Biochemist: The target is dynein light chain: MTDHTKAIVKNADMPEDMQQKAVDIAKDAMEQFSIEKDIAAHLKKAFDKEYSPTWHCVVGRNFGSYVTHESKHFIYFYMGQVAILLFKSG

The starting antibody Fv, with heavy (HC) and light (LC) chains each numbered sequentially, is: VH: EVQLVESGGGLVQPGGSLRLSCAASGFTISSFVMHWVRQAPGKGLEWVASINVRGDYPSYADSVKGRFTISADTSKNTAYLQMNSLRAEDTAVYYCARPADSSKNPKLRYGLLYWGQGTLVTVSS VL: DIQMTQSPSSLSASVGDRVTITCRASQSISDNRLAWYQQKPGKAPKLLIYSASNLLSGVPSRFSGSRSGTDFTLTISSLQPEDFATYYCQQKAIGTPRTFGQGTKVELK

The two are predicted to dock like this:
């Protein structure tokens, strides 16, 4: 059986351990919240705490994005049918 | 009033299949993560599966991965557990459960507040 | 995965007794992500305590929860007739599946 809970990283400028943290926190959020804004808040707050402010997170489907981010502080990945954009800027 | 009603349980031979249903009322399942928890006769509680309904993101206990599939039909406000390759150790009462609405207290989401009355699955030769 | 080991497995007590049930986690659990449930025969579990120590609205104040490291404790300060039941802890730590303790049956002595 294919494990559909696995993250699919589409684009990253981020250390491998930090990418894994993002995936782990996203899995925790997806297991608790169905509403996209709550998932985004969960990731943003966790990363602000762990890696210092200021992180931004967008969760949804079918969105375009164009953002400026700090070097080594950007990841874009999928969990199930939702896309997750997480980056540090400011 | 939040209600969860399980159905579809019964007697089945090892290797057989059953599909359980969890009909929800009083809330929209797409706003929640829906859960299945089972309890073998005279034994403790075991989490089986959950689904983030809006995100179509299922999670499974290791004991059921590859054999069980959790799903939801939002048009019927119903969650399902498709159980294949059933074994004697799958004999249990299966409960459907939902976490609390955590809008004012996010810590409530760690617990399962609403439960159905359960449906019995018996796997026996 | 995180195992939750409850002790004792069962106990006999009288009305008015102080009852203490412990769950030990095999690993540290962040953010006090532990709940306690009460279950009576033939009924679904009822949530009592969330976040290790917070009583759910409507739960009598004789119930309390606490944490010390990986040990989580449910206390009933003065056991009442309606409290004879089986009690379960449940954890949801980050990165692991939700797991329950094996249960503690509280019986009338």
């Amino acid at each position: 059986m294919t494990d559909h809970t696995k993250a699919i990283v589409k684009n990253a400028d981020m250390p491998e351990d930090m990418q894994q943290k993002a995936v782990d926190i996203a899995k925790d959020a997806m297991e608790q919240f169905s509403i996209e804004k709550d998932i985004a808040a969960h990731l943003k707050k966790a990363f602000d705490k762990e890696y210092s402010p200021t992180w931004h997170c967008v969760v949804g489907r079918n969105f375009g994005s164009y953002v400026t981010h700090e070097s080594k502080h950007f990841i874009y990945f999928y969990m199930g049918q939702v896309a997750i954009l997480l980056f540090k800027s400011g | 009033e939040v209600q969860l009603v399980e159905s579809g349980g019964g007697l089945v031979q090892p290797g057989g299949s059953l599909r359980l249903s969890c009909a929800a009322s009083g809330f929209t399942i797409s706003s929640f993560v829906m859960h299945w928890v089972r309890q073998a006769p005279g034994k403790g509680l075991e989490w089986v599966a959950s689904i983030n309904v809006r995100g179509d993101y299922p999670s499974y206990a290791d004991s059921v991965k590859g054999r069980f599939t959790i799903s939801a039909d939002t048009s019927k406000n119903t969650a399902y557990l498709q159980m294949n390759s059933l074994r004697a150790e799958d004999t249990a009462v299966y409960y459907c459960a939902r976490p609390a609405d955590s809008s004012k207290n996010p810590k409530l989401r760690y617990g399962l507040l609403y439960w159905g009355q359960g449906t019995l699955v018996t796997v026996s030769s | 995965d995180i195992q939750m080991t409850q002790s004792p497995s069962s106990l006999s007590a009288s009305v008015g007794d102080r009852v203490t049930i412990t769950c030990r986690a095999s690993q540290s659990i962040s953010d006090n992500r532990l709940a306690w449930y009460q279950q009576k025969p033939g009924k679904a579990p009822k949530l009592l305590i969330y976040s290790a120590s917070n009583l759910l609205s409507g739960v009598p104040s004789r119930f309390s929860g606490s944490r010390s490291g990986t040990d989580f404790t449910l206390t009933i300060s003065s056991l009442q007739p309606e409290d004879f039941a089986t009690y379960y802890c449940q954890q949801k730590a980050i990165g692991t599946p939700r797991t329950f303790g094996q249960g503690t049956k509280v019986e009338l002595k």

Structural biologist: Every structure and binding effect we discuss is computed, not measured.

Biochemist: What happens with HC N52Y and G55P, both in CDR-H2?

Structural biologist: The variant comes out far behind in the prediction. In the parent, the starting design, HC N52 hydrogen-bonds to target S34 and the backbone of M30 and F33, while HC G55 bonds backbone to backbone with target Q81. The variant has no reliable pose, so I can only suspect tyrosine's bulk or proline's missing amide hydrogen.

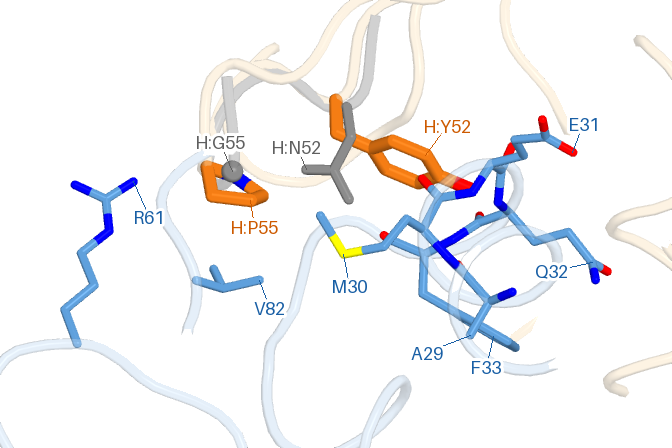
HC N52Y and G55P overlaid on the parent's pose near target M30, F33 and V82, with old side chains gray, new ones orange and target residues blue. Each close-up shows one of several predicted models, with close polar atoms joined by dashes; some don't hold up in repeat predictions, and the text doesn't count them.

Biochemist: And HC N52Y with F32N and V33N in CDR-H1?

Structural biologist: Computed binding goes down. HC Y52 rests against target M30, S34, I39 and V82 but loses asparagine's hydrogen bonds. HC N33 bonds to the target M30 backbone while giving up Q32 and F33, and HC N32 leans on target S34. The lost polar network may matter more than the added packing.

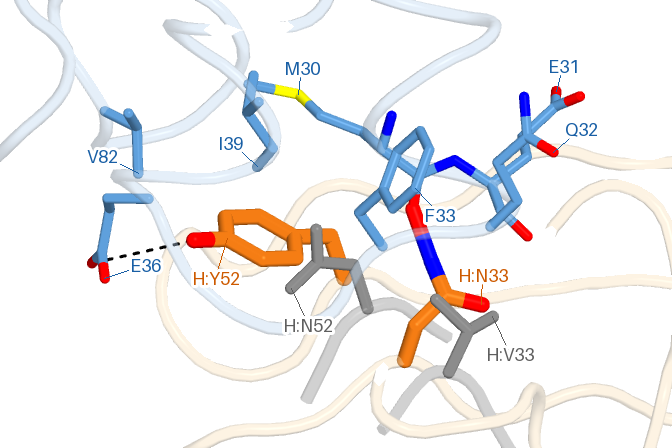
HC N52Y and V33N beside target M30, E31 and I39.

Biochemist: What about HC V33T, Y57M and Y110V?

Structural biologist: They are predicted to destabilize the complex. In CDR-H2, HC M57 keeps tyrosine's contacts with target M30 and M79 but loses T5. In CDR-H3, HC V110 hardly reaches target Q32, which tyrosine covered. HC T33 gains a bond to the target E31 backbone but leaves F33. Any of these losses could contribute.

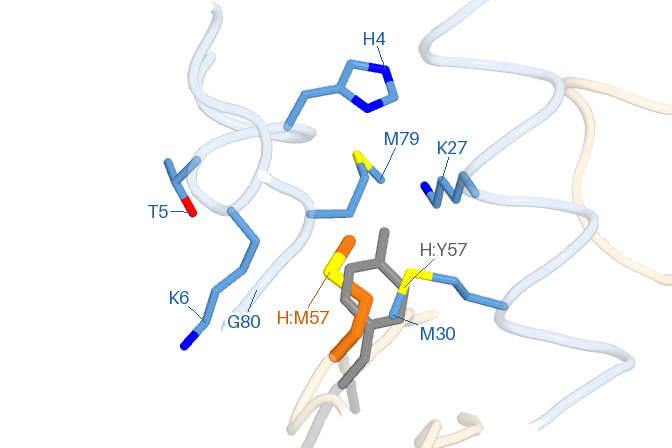
HC Y57M near target T5, M30 and M79.

Biochemist: Next come HC R109N in CDR-H3 and LC N54K in CDR-L2.

Structural biologist: This pair comes out ahead in the prediction and becomes the parent. Arginine hydrogen-bonded to target Q32; the shorter asparagine bonds to its backbone and still touches F33. HC S102 also gains a bond to target D38. LC 54 makes no lasting contact either way, so the HC substitution is the likelier cause, though it isn't isolated.

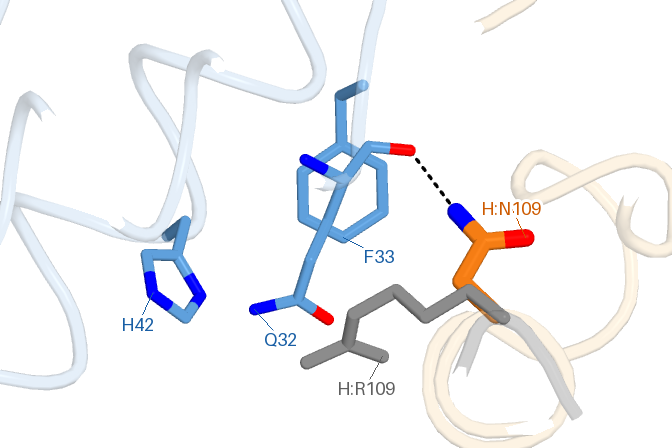
HC R109N with target Q32, F33 and H42.

Biochemist: How do HC G55V and, in CDR-H3, S103Y fare?

Structural biologist: Computed binding drops. Valine meets target M30, E36 and V82 where glycine only grazed the surface, and tyrosine newly reaches target D38. However, HC V33 loses target F33 and HC S31 loses target I35, so the added bulk may shift CDR-H1.

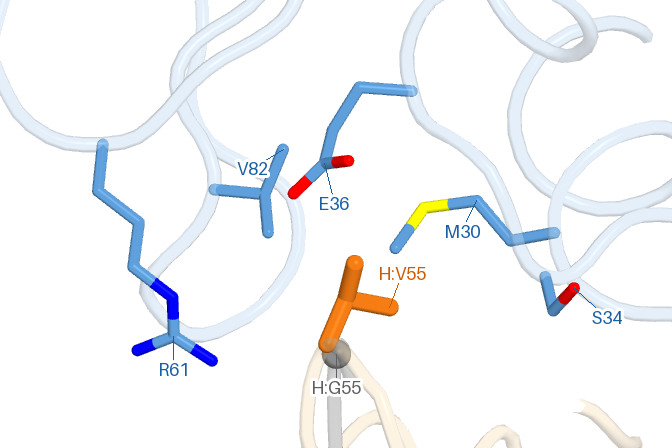
HC G55V among target M30, E36 and V82.

Biochemist: Suppose we take HC P58Y in CDR-H2 and LC I94K in CDR-L3.

Structural biologist: Computed binding stays about level, and the parent stands. HC Y58 only brushes target T2 and H4. LC K94 lies against target D28 as isoleucine did, forming no salt bridge, while the bridges from LC K92 to target D28 and LC D31 to target K49 disappear.

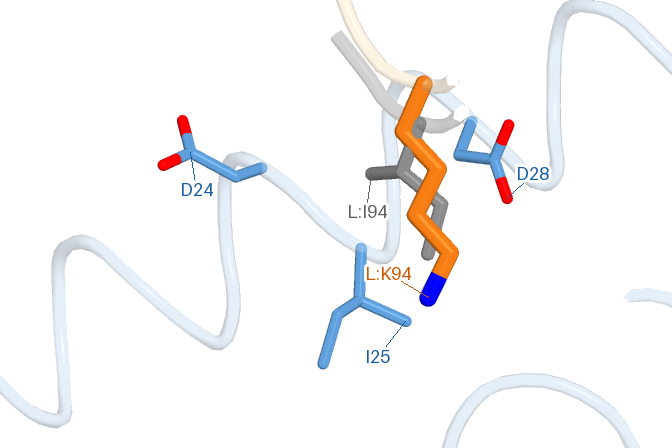
LC I94K beside target D24, I25 and D28.

Biochemist: What do HC F32A, V33P and G55V do together?

Structural biologist: They are predicted to stabilize the complex, and all are carried forward. HC P33 keeps valine's contacts with target E31, Q32 and F33 and adds S34, perhaps also stiffening the loop. HC V55 nestles against target M30 and V82, a suitably nonpolar patch, and bonds backbone to backbone with Q81. HC 32 only skims target S34, before and after. Since G55V also appeared in a losing step, its partners evidently matter.

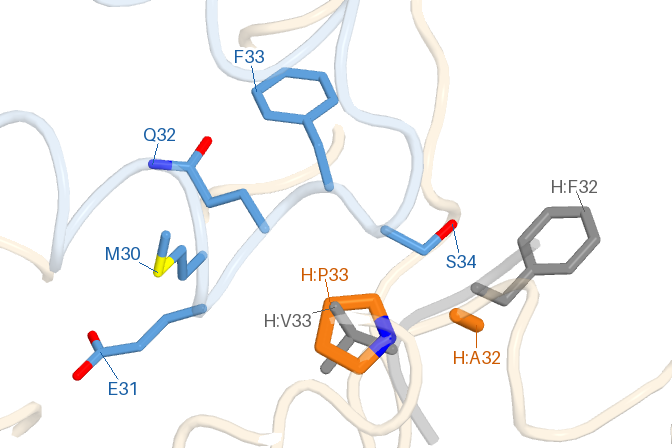
HC V33P and F32A along target E31, Q32, F33 and S34.

Biochemist: And HC D56R in CDR-H2 with S103Y?

Structural biologist: That variant falls behind in the prediction. Arginine touches target Q81 just as aspartate did, and tyrosine adds contact with target D38 and A41 plus a hydrogen bond to K45. The contacts don't explain the decline, although both variants carrying S103Y lose ground.

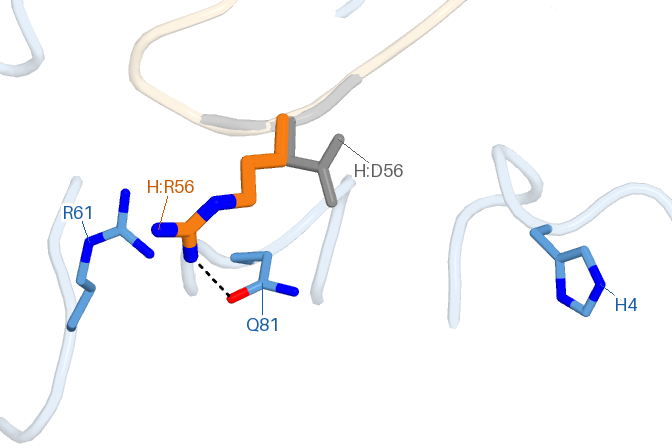
HC D56R near target H4, R61 and Q81.

Biochemist: How about HC Y57F with LC R98K in CDR-L3?

Structural biologist: Computed binding goes down sharply. Phenylalanine still lies across target T5, K27, M30 and M79 but lacks the hydroxyl that bonded to the T5 backbone. LC K98 gains a salt bridge with target E31, while HC P99 loses target Q32. The hydroxyl may matter, but the substitutions can't be separated.

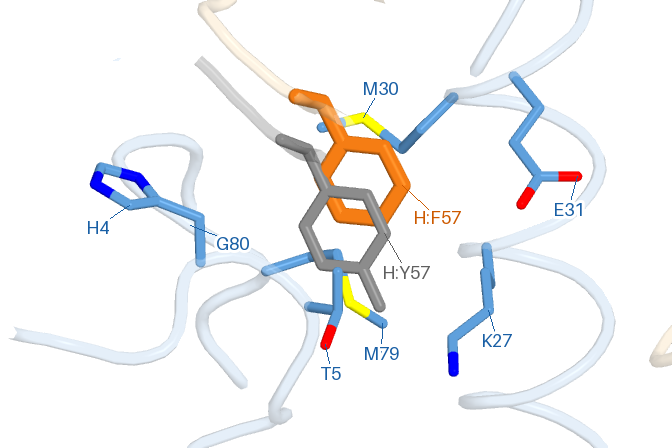
HC Y57F against target T5, K27, M30 and M79.

Biochemist: The next step combines HC V55T and N109R.

Structural biologist: It is predicted to destabilize the complex greatly. Threonine keeps valine's contacts with target M30 and V82, but the backbone bond to Q81 goes, and a hydroxyl may suit that nonpolar patch poorly. The restored arginine reaches target F33 and H42, yet HC H35 loses its bond to the target E31 backbone.

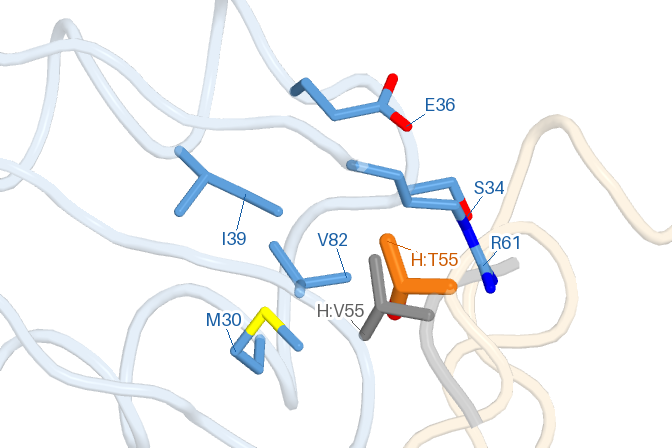
HC V55T beside target M30 and V82.

Biochemist: What follows from HC P33F and S103W?

Structural biologist: The pair lands far behind in the prediction. Phenylalanine touches the same target stretch as proline, E31 to S34, and tryptophan finds no stable contact. HC H35, N52 and R54 lose contacts with target E31, M30 and E36, respectively, suggesting that a large ring at HC 33 displaces its neighbors.

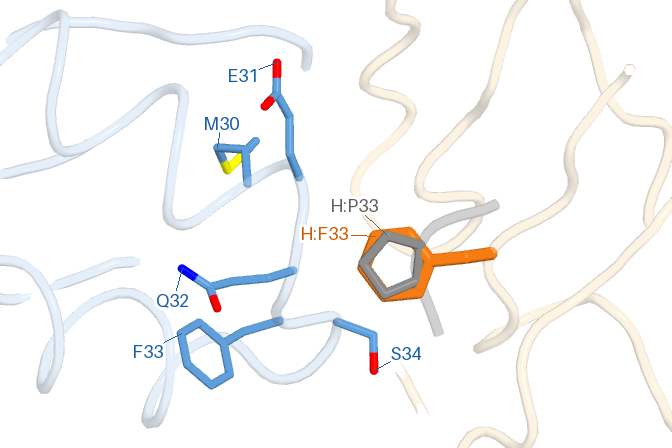
HC P33F along target E31, Q32, F33 and S34.

Biochemist: And HC S30D in CDR-H1 with P58T?

Structural biologist: Computed binding goes up, making this the new parent. HC P58 simply touched target T5; threonine hydrogen-bonds to it, including backbone to backbone, plausibly helped by the amide hydrogen that proline lacks. HC N52 regains its bond to target S34, though HC Y57 loses its bond to target T5. HC 30 stays marginal, so I suspect P58T contributes more.

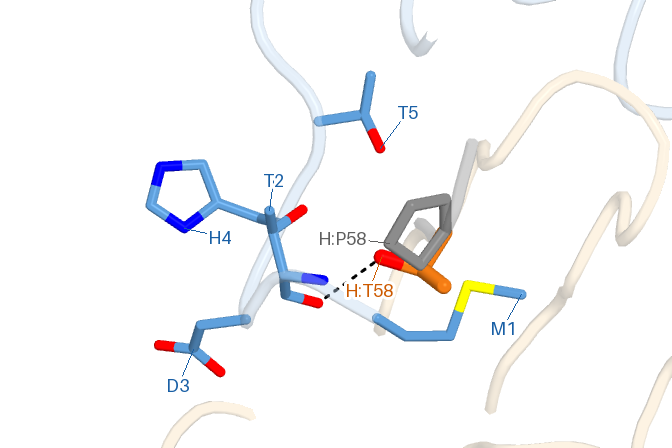
HC P58T alongside target D3, H4 and T5.

Biochemist: What about HC P106Y in CDR-H3 with LC I94K?

Structural biologist: A large destabilization is predicted. Tyrosine touches target F33 as proline did, but HC P99 and N109 both leave target Q32. LC K94 retains target D28 while losing isoleucine's contacts with D24 and I25. I94K was part of a neutral step earlier, so a reshaped CDR-H3 is a reasonable suspect, although the parent has changed since.

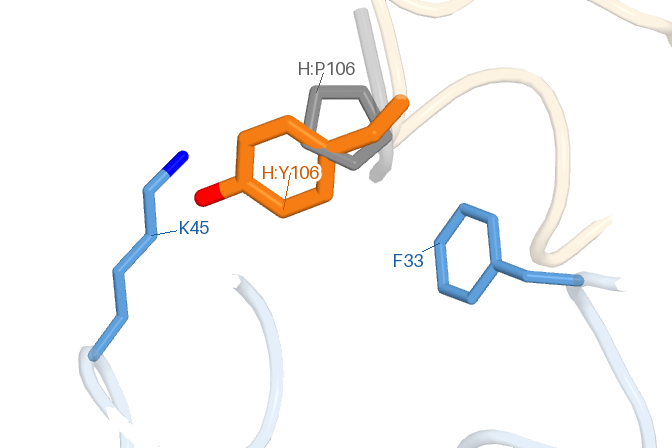
HC P106Y near target F33 and K45.

Biochemist: How do HC D56P and T58D compare with the parent?

Structural biologist: They come out behind in the prediction. Proline still touches target Q81 but cannot make aspartate's hydrogen bond to it. HC D58 loses the bonds to target T5 and hardly meets the target. It has an amide hydrogen too, so that feature alone seems insufficient.

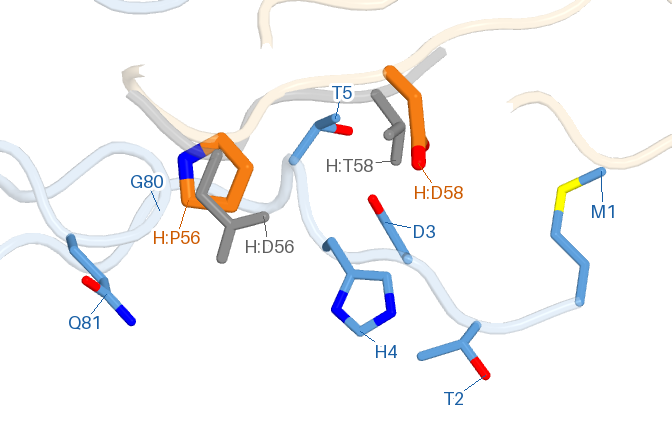
HC D56P and T58D near target H4, T5 and Q81.

Biochemist: Now take HC R54Y in CDR-H2 and LC D31N in CDR-L1.

Structural biologist: Computed binding declines. Each substitution turns a salt bridge into a neutral hydrogen bond, HC 54 with target E36 and LC 31 with target K49. Tyrosine also trades target S34 and I35 for packing against R61 and V82. Complementary charge probably helps at one or both sites.

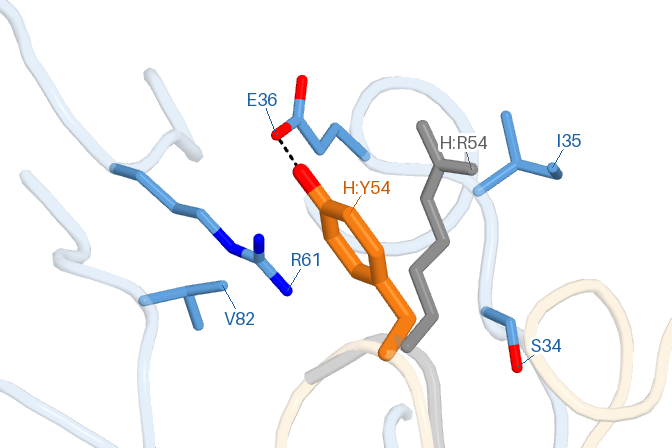
HC R54Y among target S34, I35, E36 and R61.

Biochemist: What happens with HC P33E, D56M and N109Q?

Structural biologist: They put the design far behind in the prediction. HC E33 gains a bond to the target S34 backbone but brings negative charge near target E31. HC M56 picks up target H4 while losing the hydrogen bond to Q81. HC Q109, only a methylene longer than asparagine, loses steady contact with target Q32 and F33. The blame may be shared.

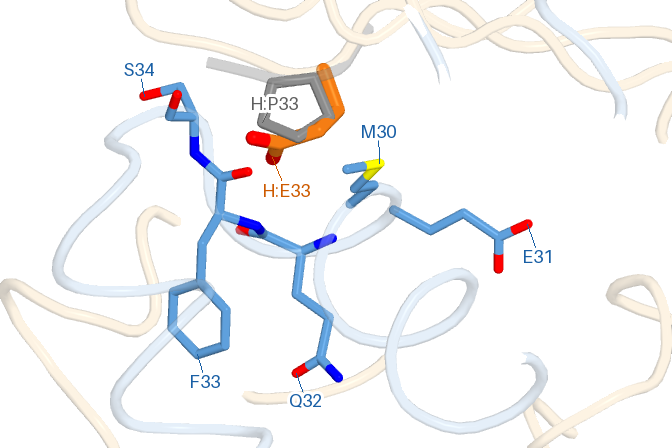
HC P33E beside target E31, Q32, F33 and S34.

Biochemist: And HC I51M in CDR-H2 with P99I in CDR-H3?

Structural biologist: The prediction is a less stable complex. HC 51 stays off the target, and HC I99 touches target Q32 as proline did. However, HC H35 loses target E31 and HC N52 loses its bond to target S34, which suggests an indirect change in loop shape.

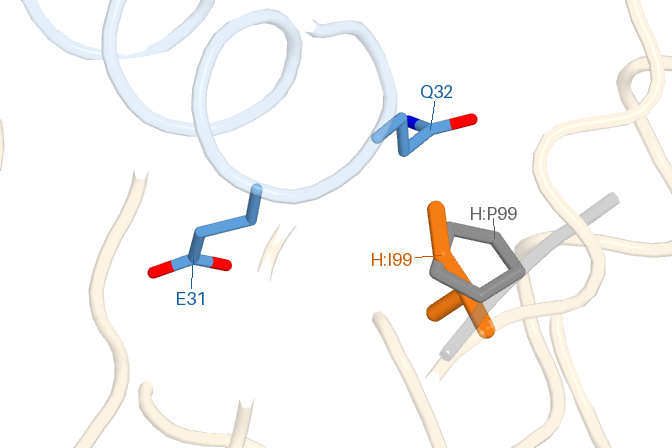
HC P99I with target E31 and Q32.

Biochemist: Which design is best overall?

Structural biologist: The one carrying HC S30D, F32A, V33P, G55V, P58T and R109N with LC N54K. It comes out far ahead of the start in the prediction, with a confidently modelled interface.

Its sequence is: VH: EVQLVESGGGLVQPGGSLRLSCAASGFTIDSAPMHWVRQAPGKGLEWVASINVRVDYTSYADSVKGRFTISADTSKNTAYLQMNSLRAEDTAVYYCARPADSSKNPKLNYGLLYWGQGTLVTVSS VL: DIQMTQSPSSLSASVGDRVTITCRASQSISDNRLAWYQQKPGKAPKLLIYSASKLLSGVPSRFSGSRSGTDFTLTISSLQPEDFATYYCQQKAIGTPRTFGQGTKVELK

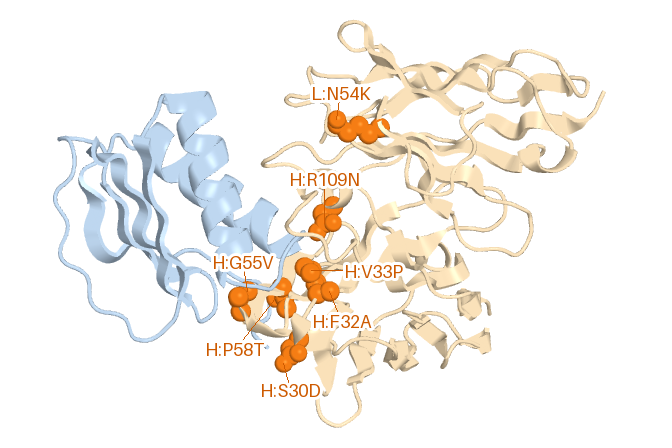
The final complex, with the target pale blue, the binder pale orange and side chains that differ from the start as orange spheres.

Biochemist: So what does this target want from a binder?

Structural biologist: The predictions favor compact residues around target M30 to S34: proline at HC 33, 99 and 106 for packing, and asparagine at HC 52 and 109 to hydrogen-bond with the target backbone, supported by HC H35. In CDR-H2 they favor valine at 55 against target M30 and V82, aspartate at 56 bonding to target Q81, tyrosine at 57 across target M30 and M79, and threonine at 58 pairing with target T5.

They also favor matched charges: HC R54 with target E36, LC D31 with target K49, and LC R33 and K92 with the acidic patch at target D28 and E31. Because the substitutions come in groups, individual assignments remain inferences. Still, the predictions argue against bulky aromatics at HC 33, 52, 103 and 106, and against giving up backbone hydrogen bonds or salt bridges for extra packing.